# Minibinder design review: desulfoferrodoxin

The target is desulfoferrodoxin from Clostridia.

Target sequence: MVSFYRCELCGNIVGLIKNGGGQLVCCGKHMTKLDANSTDAAQEKHVPLAERKDDKIYVKVGSAEHPMADEHYIEWIAVVTEKGTERVSLSPGEKPEAVFVDKGKATVYAYCNLHGLWKIEI

Starting binder sequence: DLEKEIEKHKEEVRAALEEVKGKPGPITIILPAKYKKAARQVAEIFSKTHPNVYFVITRKGEIVDIHQ

A model of the two together, with the target as the first chain:
Amino acid sequence: MVSFYRCELCGNIVGLIKNGGGQLVCCGKHMTKLDANSTDAAQEKHVPLAERKDDKIYVKVGSAEHPMADEHYIEWIAVVTEKGTERVSLSPGEKPEAVFVDKGKATVYAYCNLHGLWKIEI
Amino acid sequence: DLEKEIEKHKEEVRAALEEVKGKPGPITIILPAKYKKAARQVAEIFSKTHPNVYFVITRKGEIVDIHQ
């Protein structure tokens, strides 16, 4: 439903809501489509863990808590459903957690500044 | 300073156009900019000769202008 692309030069990340078949270029180069769960890094620290409770989705990253240091942290968590996308930005020093309204079947994403995009289906 | 940013963005657009040369469909060129006006001026220049190009100007990861 939503695809994420990254500029390998400046770090811009865009969410492509509809793929119309055009070209995406940033800093003079094609943007790279992010493949979730494709980086060789610790799965237990990166794959989001999500729990449904009281019409909400409670997300933490991951089953083992990810670092939240200035140079290595989870930048954002997003939930994508048929009804749309919600994203929570995180800063170093915060816990790698977020809460969302449960709007049904969802893909939950987490983005690590060093280890890329990670997801779980719920 | 402003003139250096204008030349930087001109080079970025020229590189982007070469990168997409011969490929179908509309082109979205993202220009990360220190000064919005420098990037917008460049987008206006190239829009005159490239009607199928959309320029998205960003600053600190946010869209601050869109130009065709």

All structures and binding outcomes described here are computed, and none is measured.

## K23I and I30V

The first candidate changes the binder's loop residue Lys23 and first-strand residue Ile30, whose contacts are unknown because the starting design cannot be placed reliably on the target. Predicted binding is reduced, and the start remains the running best. The candidate cannot be placed either, so contacts offer no explanation.

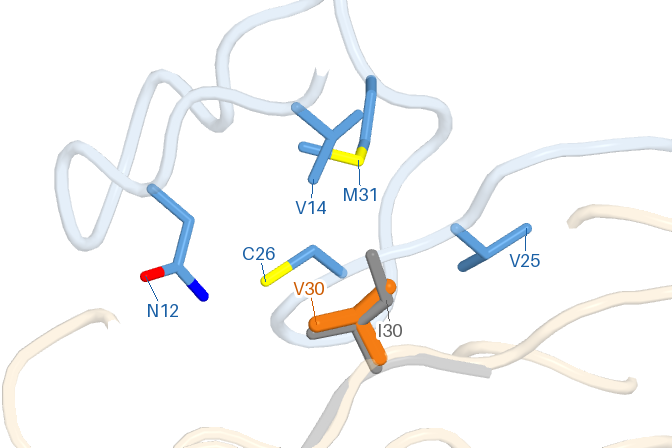
I30V near target Val14, Cys26 and Met31, with the old side chain gray, the new one orange and target residues blue. Here and below, any dashes link polar atoms that lie close in one sampled model; the text goes by what most predictions agree on, which may be fewer bonds.

## E3L and I66V

Binder Glu3 lies in the first helix and Ile66 in the third strand, both without known partners. The candidate ranks better and becomes the running best. Neither new residue holds a consistent target contact, so the gain is unexplained and cannot be assigned to either mutation.

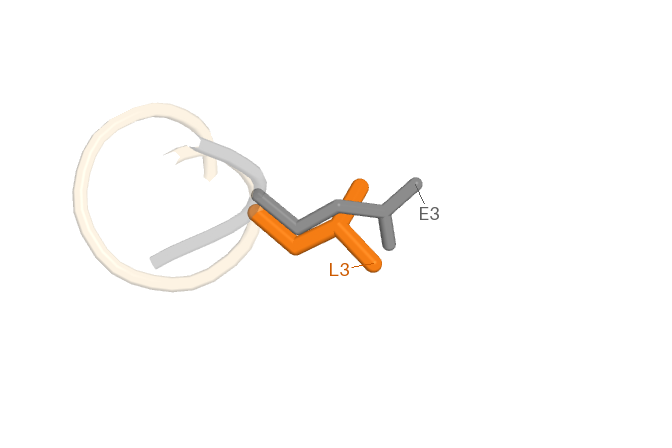
E3L, with no target residue near enough to draw.

## I30L

Binder Ile30 pairs its backbone with target Val25 and rests against target Cys26 and Met31. Leucine improves predicted binding and is carried forward. It keeps the same partners, while binder Ile27 loses contact with target Gln23. Leucine may fit this sulfur-rich, hydrophobic patch more comfortably, though the contacts do not show why.

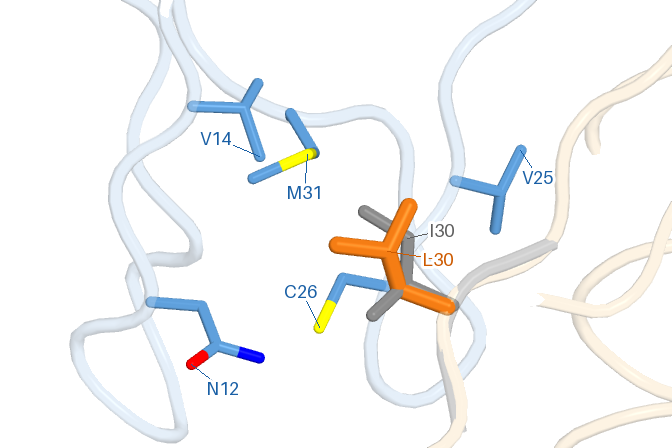
I30L beside target Val25, Cys26 and Met31.

## I29R

Ile29, in the binder's first strand, only grazes target Val25. With arginine the candidate ranks far worse and is dropped. It has no reliable placement on the target; a long, charged side chain may disturb the hydrophobic packing that supports this strand.

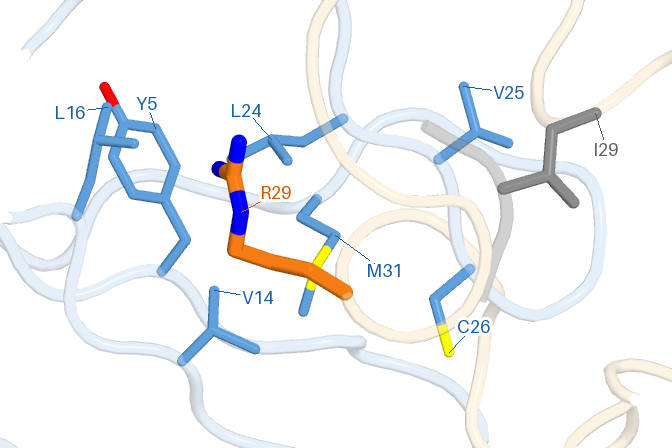
I29R overlaid on the earlier design's pose, near target Leu24, Val25 and Cys26.

## I63T

Ile63, in the binder's third strand, has no lasting contact with the target. Predicted binding is greatly improved, making this the running best.

Thr63 nestles against target Ile13, Trp76 and Arg87, with a hydrogen bond to Trp76 and a backbone hydrogen bond to Arg87. Threonine keeps the branched shape that suits a strand, and its smaller size and hydroxyl probably allow a closer, partly polar fit. Binder Pro26, Leu30 and Lys60 also gain contacts with target Gly20, Val14 and Cys10, respectively, while binder Ala15 and Pro24 lose theirs with target Gly28 and Gln23. These scattered changes suggest that the whole binder settles differently.

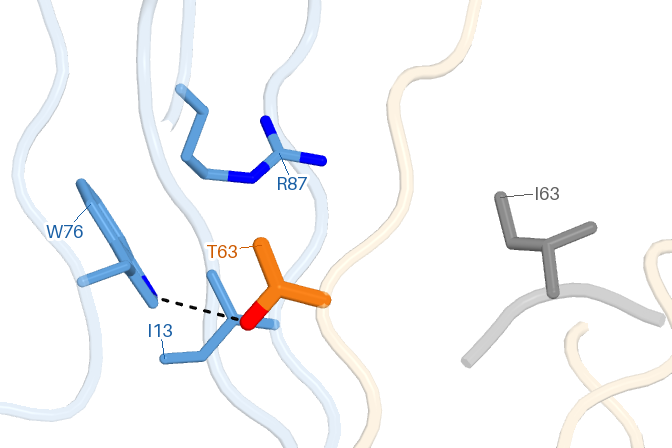
I63T with the old binder overlaid on the new pose, beside target Ile13, Trp76 and Arg87.

## E12N

Glu12, on the binder's first helix, brushes target Gly28. Asparagine reduces predicted binding, so glutamate stays. Asn12 meets target Cys27 and binder Ala15 regains target Gly28, but binder Thr63 loses its backbone hydrogen bond to target Arg87, which may outweigh the added packing.

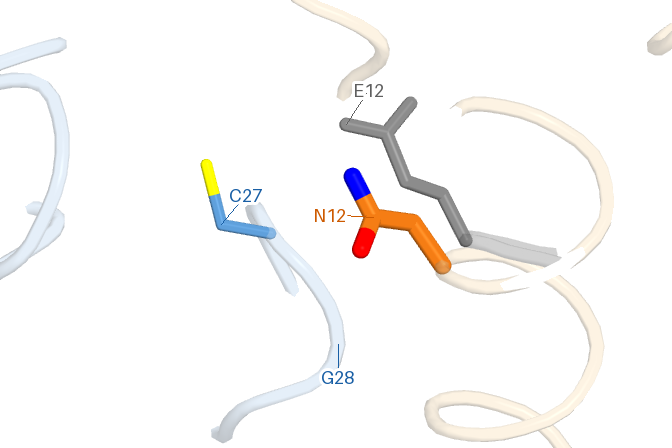
E12N beside target Cys27 and Gly28.

## K34Y

Binder Lys34 sits in a loop without a regular target partner. Predicted binding is essentially unchanged, and the mutation is not kept. Tyrosine finds no partner either, which probably explains the tolerance, although binder Ala15 picks up target Gly28.

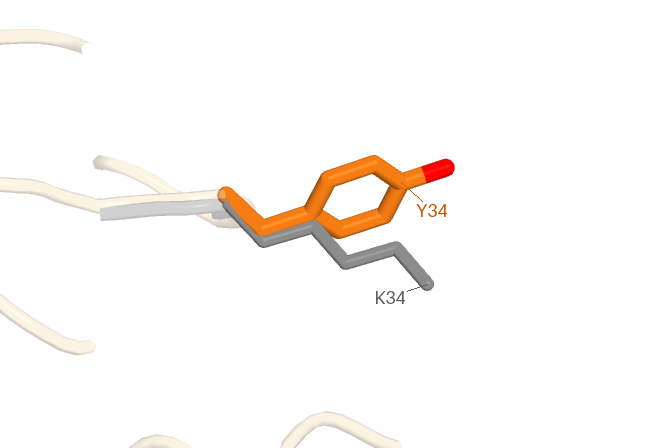
K34Y, with no target residue within drawing range.

## V20E

Val20, on the binder's first helix, lies against target Gln23. This candidate ranks far worse and is set aside. Glu20 keeps that contact and hydrogen-bonds to target His30, but binder Glu19 loses its own bond to His30, and binder Lys23 leaves target Gln23. The new carboxylate seems to compete with its neighbor while putting charge where a nonpolar group fits.

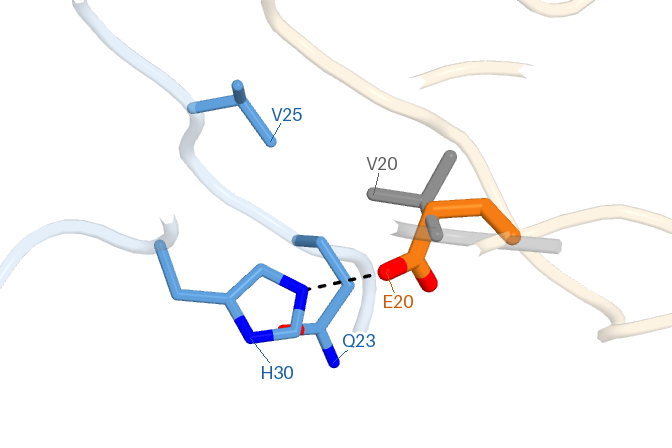
V20E near target Gln23, Val25 and His30.

## A16G

On the same helix, binder Ala16 contacts target Val25. Glycine ranks about the same, and alanine stays. Gly16 only skims target Val25 and Gly28, while binder Leu30 gains target Asn12. The lost methyl group apparently contributes little, or its loss is offset.

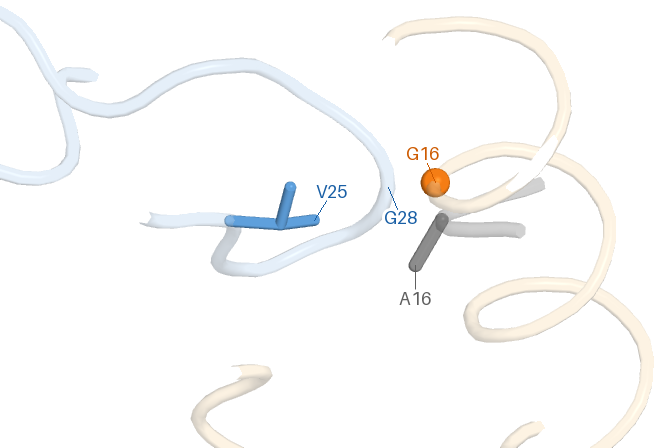
A16G beside target Val25 and Gly28.

## D65H

Asp65, in the binder's third strand, touches target Ile17 and forms a salt bridge with target Arg87. Predicted binding is sharply reduced, so aspartate remains. The candidate can no longer be positioned with confidence, probably because a bulkier, mostly neutral histidine cannot replace the charge pairing.

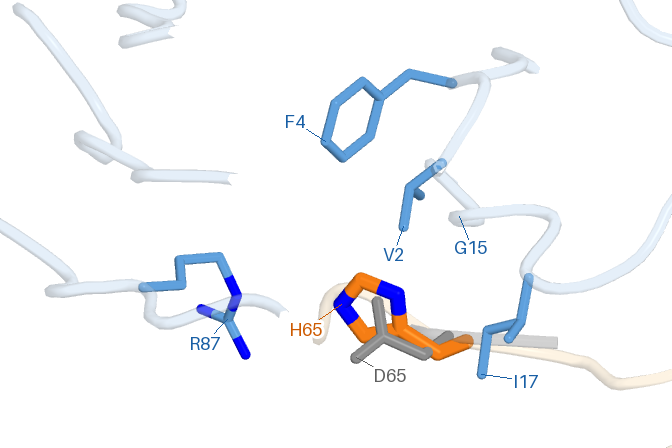
D65H near target Gly15, Ile17 and Arg87.

## L2Y, Y54Q and K60P

Binder Leu2 in the first helix and Tyr54 in the second strand lack steady partners, while its loop residue Lys60 leans on target Cys10. Together the mutations improve predicted binding, and all are carried forward. Tyr2 and Gln54 remain unengaged, Pro60 lightly touches target Cys10 and Asn12, and binder Ala15 regains target Gly28. These small changes do not clearly explain the gain.

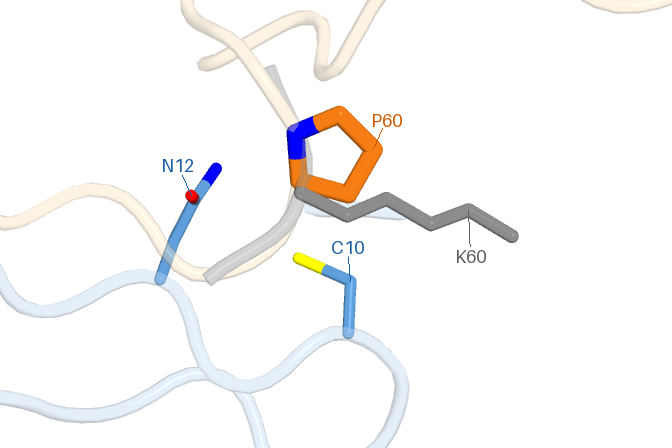
K60P beside target Cys10 and Asn12.

## Q68V

The binder's terminal Gln68 pairs its backbone with target Lys18, hydrogen-bonds to the backbone of target Gly20, Gly22 and Gln23, and lies against those glycines. Valine ranks far worse and is discarded. It touches only target Leu16, and binder Pro26, Val66 and His67 also lose packing. This glycine-rich target loop probably needs a polar partner for its exposed backbone.

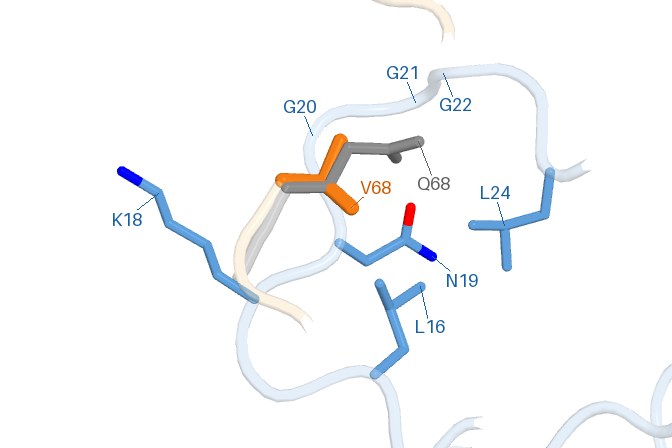
Q68V near target Leu16, Lys18, Gly20 and Gly22.

## Q68M

Methionine next replaces binder Gln68, the hydrogen-bonding partner of that loop. Predicted binding is reduced, and the running best stands. Met68 reaches target Leu16, Gly22, Gln23 and Leu24 without hydrogen bonds, while binder Glu19 and Pro26 lose packing and Ile27 gains some. Length seems to compensate only partly for the missing amide.

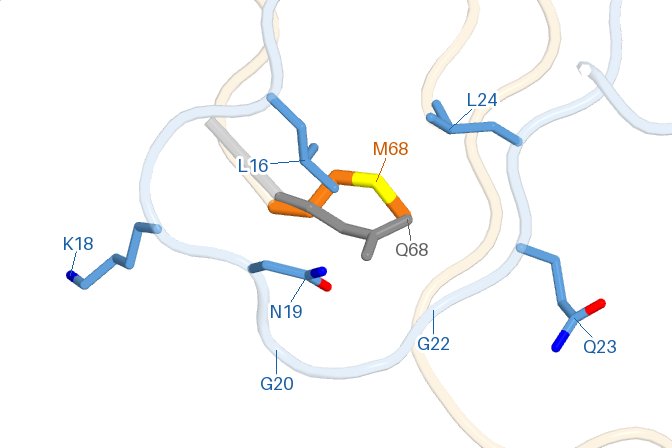
Q68M near target Leu16, Gly22, Gln23 and Leu24.

## G61V, V64I and Q68Y

Binder Gly61, in a loop, makes backbone hydrogen bonds to target Cys10 and Asn12; binder Val64 pairs with target Ile13 and Gly15; and binder Gln68 holds the glycine-rich loop. The combination ranks far worse and is not adopted.

Val61 trades those bonds for contact with target Gly11, while Ile64 keeps its pairing and adds target Val14. Tyr68 lies along the loop but hydrogen-bonds only to target Gly22. Lost bonds at both ends of the binder's third strand are a plausible cause, though no mutation is isolated.

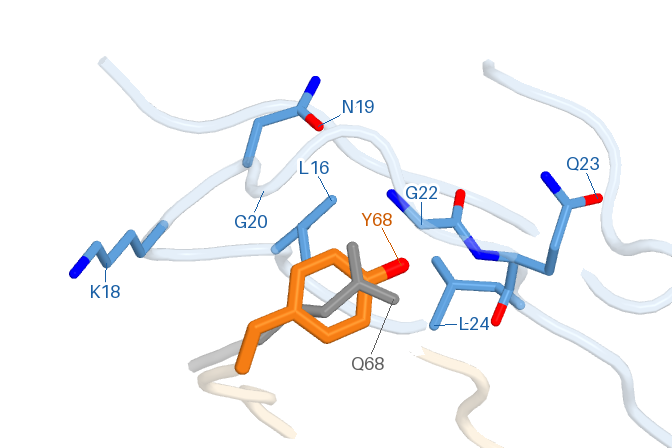
Q68Y near target Leu16, Asn19, Gly20 and Gly22.

## A15Q, G61A and V66W

Binder Ala15 touches target Gly28, and binder Gly61 bonds to target Cys10 and Asn12. Binder Val66 pairs with target Gly15 and Ile17 and contacts Val14 and Leu16. Predicted binding is reduced, so none is kept.

Gln15 and Ala61 preserve their contacts, the latter adding target Gly11. Trp66 loses target Val14, which binder Val64 now touches, and binder Glu19 loses packing against target His30. Added bulk may shift the fit, but the responsible mutation is unclear.

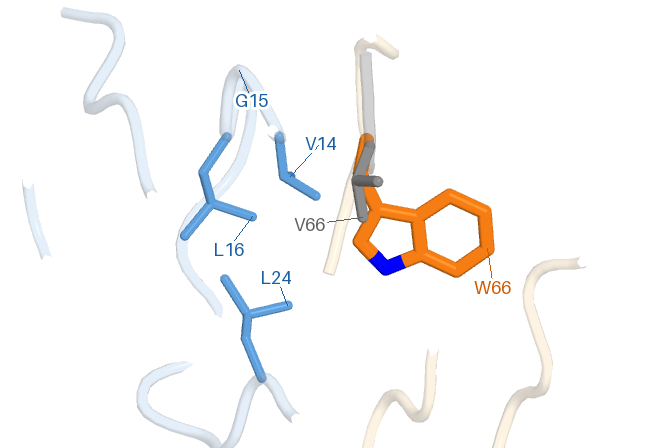
V66W beside target Val14, Gly15 and Leu16.

## P60K

Binder Pro60, which grazes target Cys10 and Asn12, reverts to lysine. The candidate ranks level with the running best, which keeps proline. Lys60 again rests on target Cys10. The tie suggests that the earlier gain owes more to L2Y, Y54Q or both than to K60P.

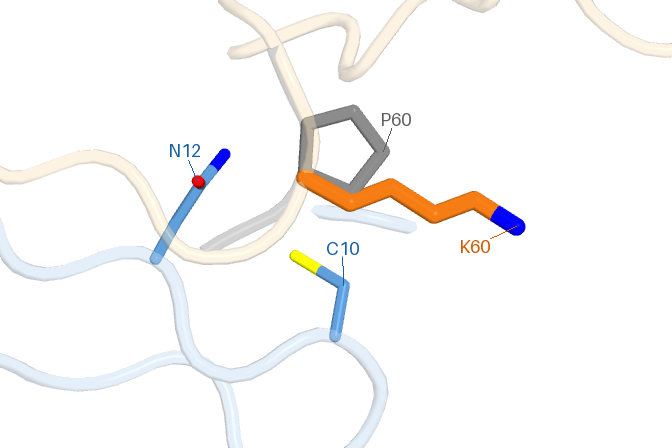
P60K beside target Cys10 and Asn12.

## A16Y and H67L

Binder Ala16 contacts target Val25, and binder His67, in the third strand, lies against target Ile17 and Lys18. Predicted binding is greatly reduced, and both mutations are dropped. Leu67 keeps its partners, while Tyr16 adds packing and a hydrogen bond to target His30. Binder Glu19 loses its hold on that histidine, and binder Ala15 leaves target Gly28. As with V20E, displacing Glu19 may be costly, though H67L could contribute.

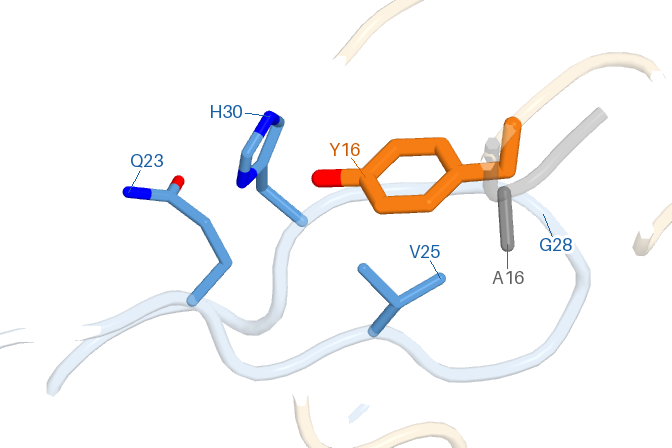
A16Y near target Val25, Gly28 and His30.

## Q68S

Serine replaces binder Gln68, which bonds to target Lys18, Gly20, Gly22 and Gln23. The candidate ranks worse, so glutamine stays. Ser68 still bonds to target Lys18 and Gly20 but misses Gly22 and Gln23, and binder Glu12 and His67 lose packing. Serine appears suitably polar but too short.

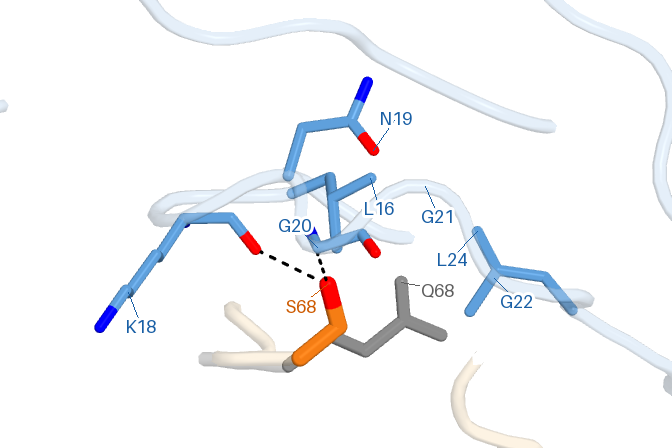
Q68S near target Lys18, Gly20 and Gly22.

## The overall best and what the target wants

The overall best carries L2Y, E3L, I30L, Y54Q, K60P, I63T and I66V. It ranks far better than the start and has a confidently predicted interface.

Final binder sequence: DYLKEIEKHKEEVRAALEEVKGKPGPITILLPAKYKKAARQVAEIFSKTHPNVQFVITRPGETVDVHQ

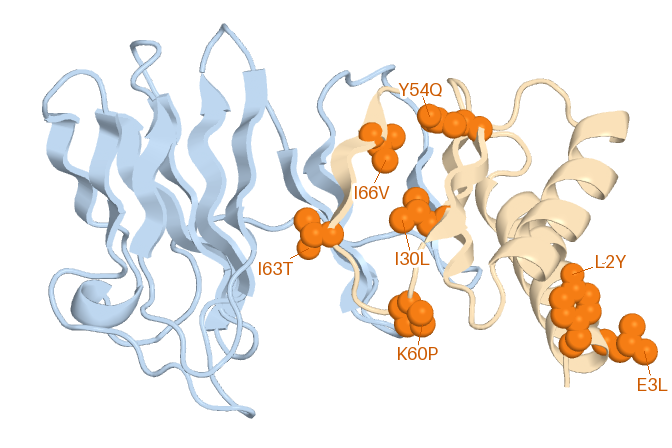
The final complex, with the target pale blue, the binder pale orange and side chains that differ from the start as orange spheres.

The predictions favor a binder that pairs backbones with two target segments: binder residues 61–68 along target Cys10–Lys18, and binder residues 26–30 along target Gln23–Val25. On that framework they favor threonine at 63 against target Trp76, aspartate at 65 opposite target Arg87, and glutamine at 68, long and polar enough to span the glycine-rich loop. Leucine at 30 suits target Cys26 and Met31, and valine at 20 leaves binder Glu19 free to engage target His30.

Glycine at 61 and compact side chains at 16 and 66 also appear preferable, although that evidence comes mainly from combined mutations. Binder positions 34 and 60 tolerate the substitutions tried. The predictions disfavor arginine at 29, rivals to Glu19, loss of the salt bridge, and trading hydrogen bonds to the target's backbone for hydrophobic contact.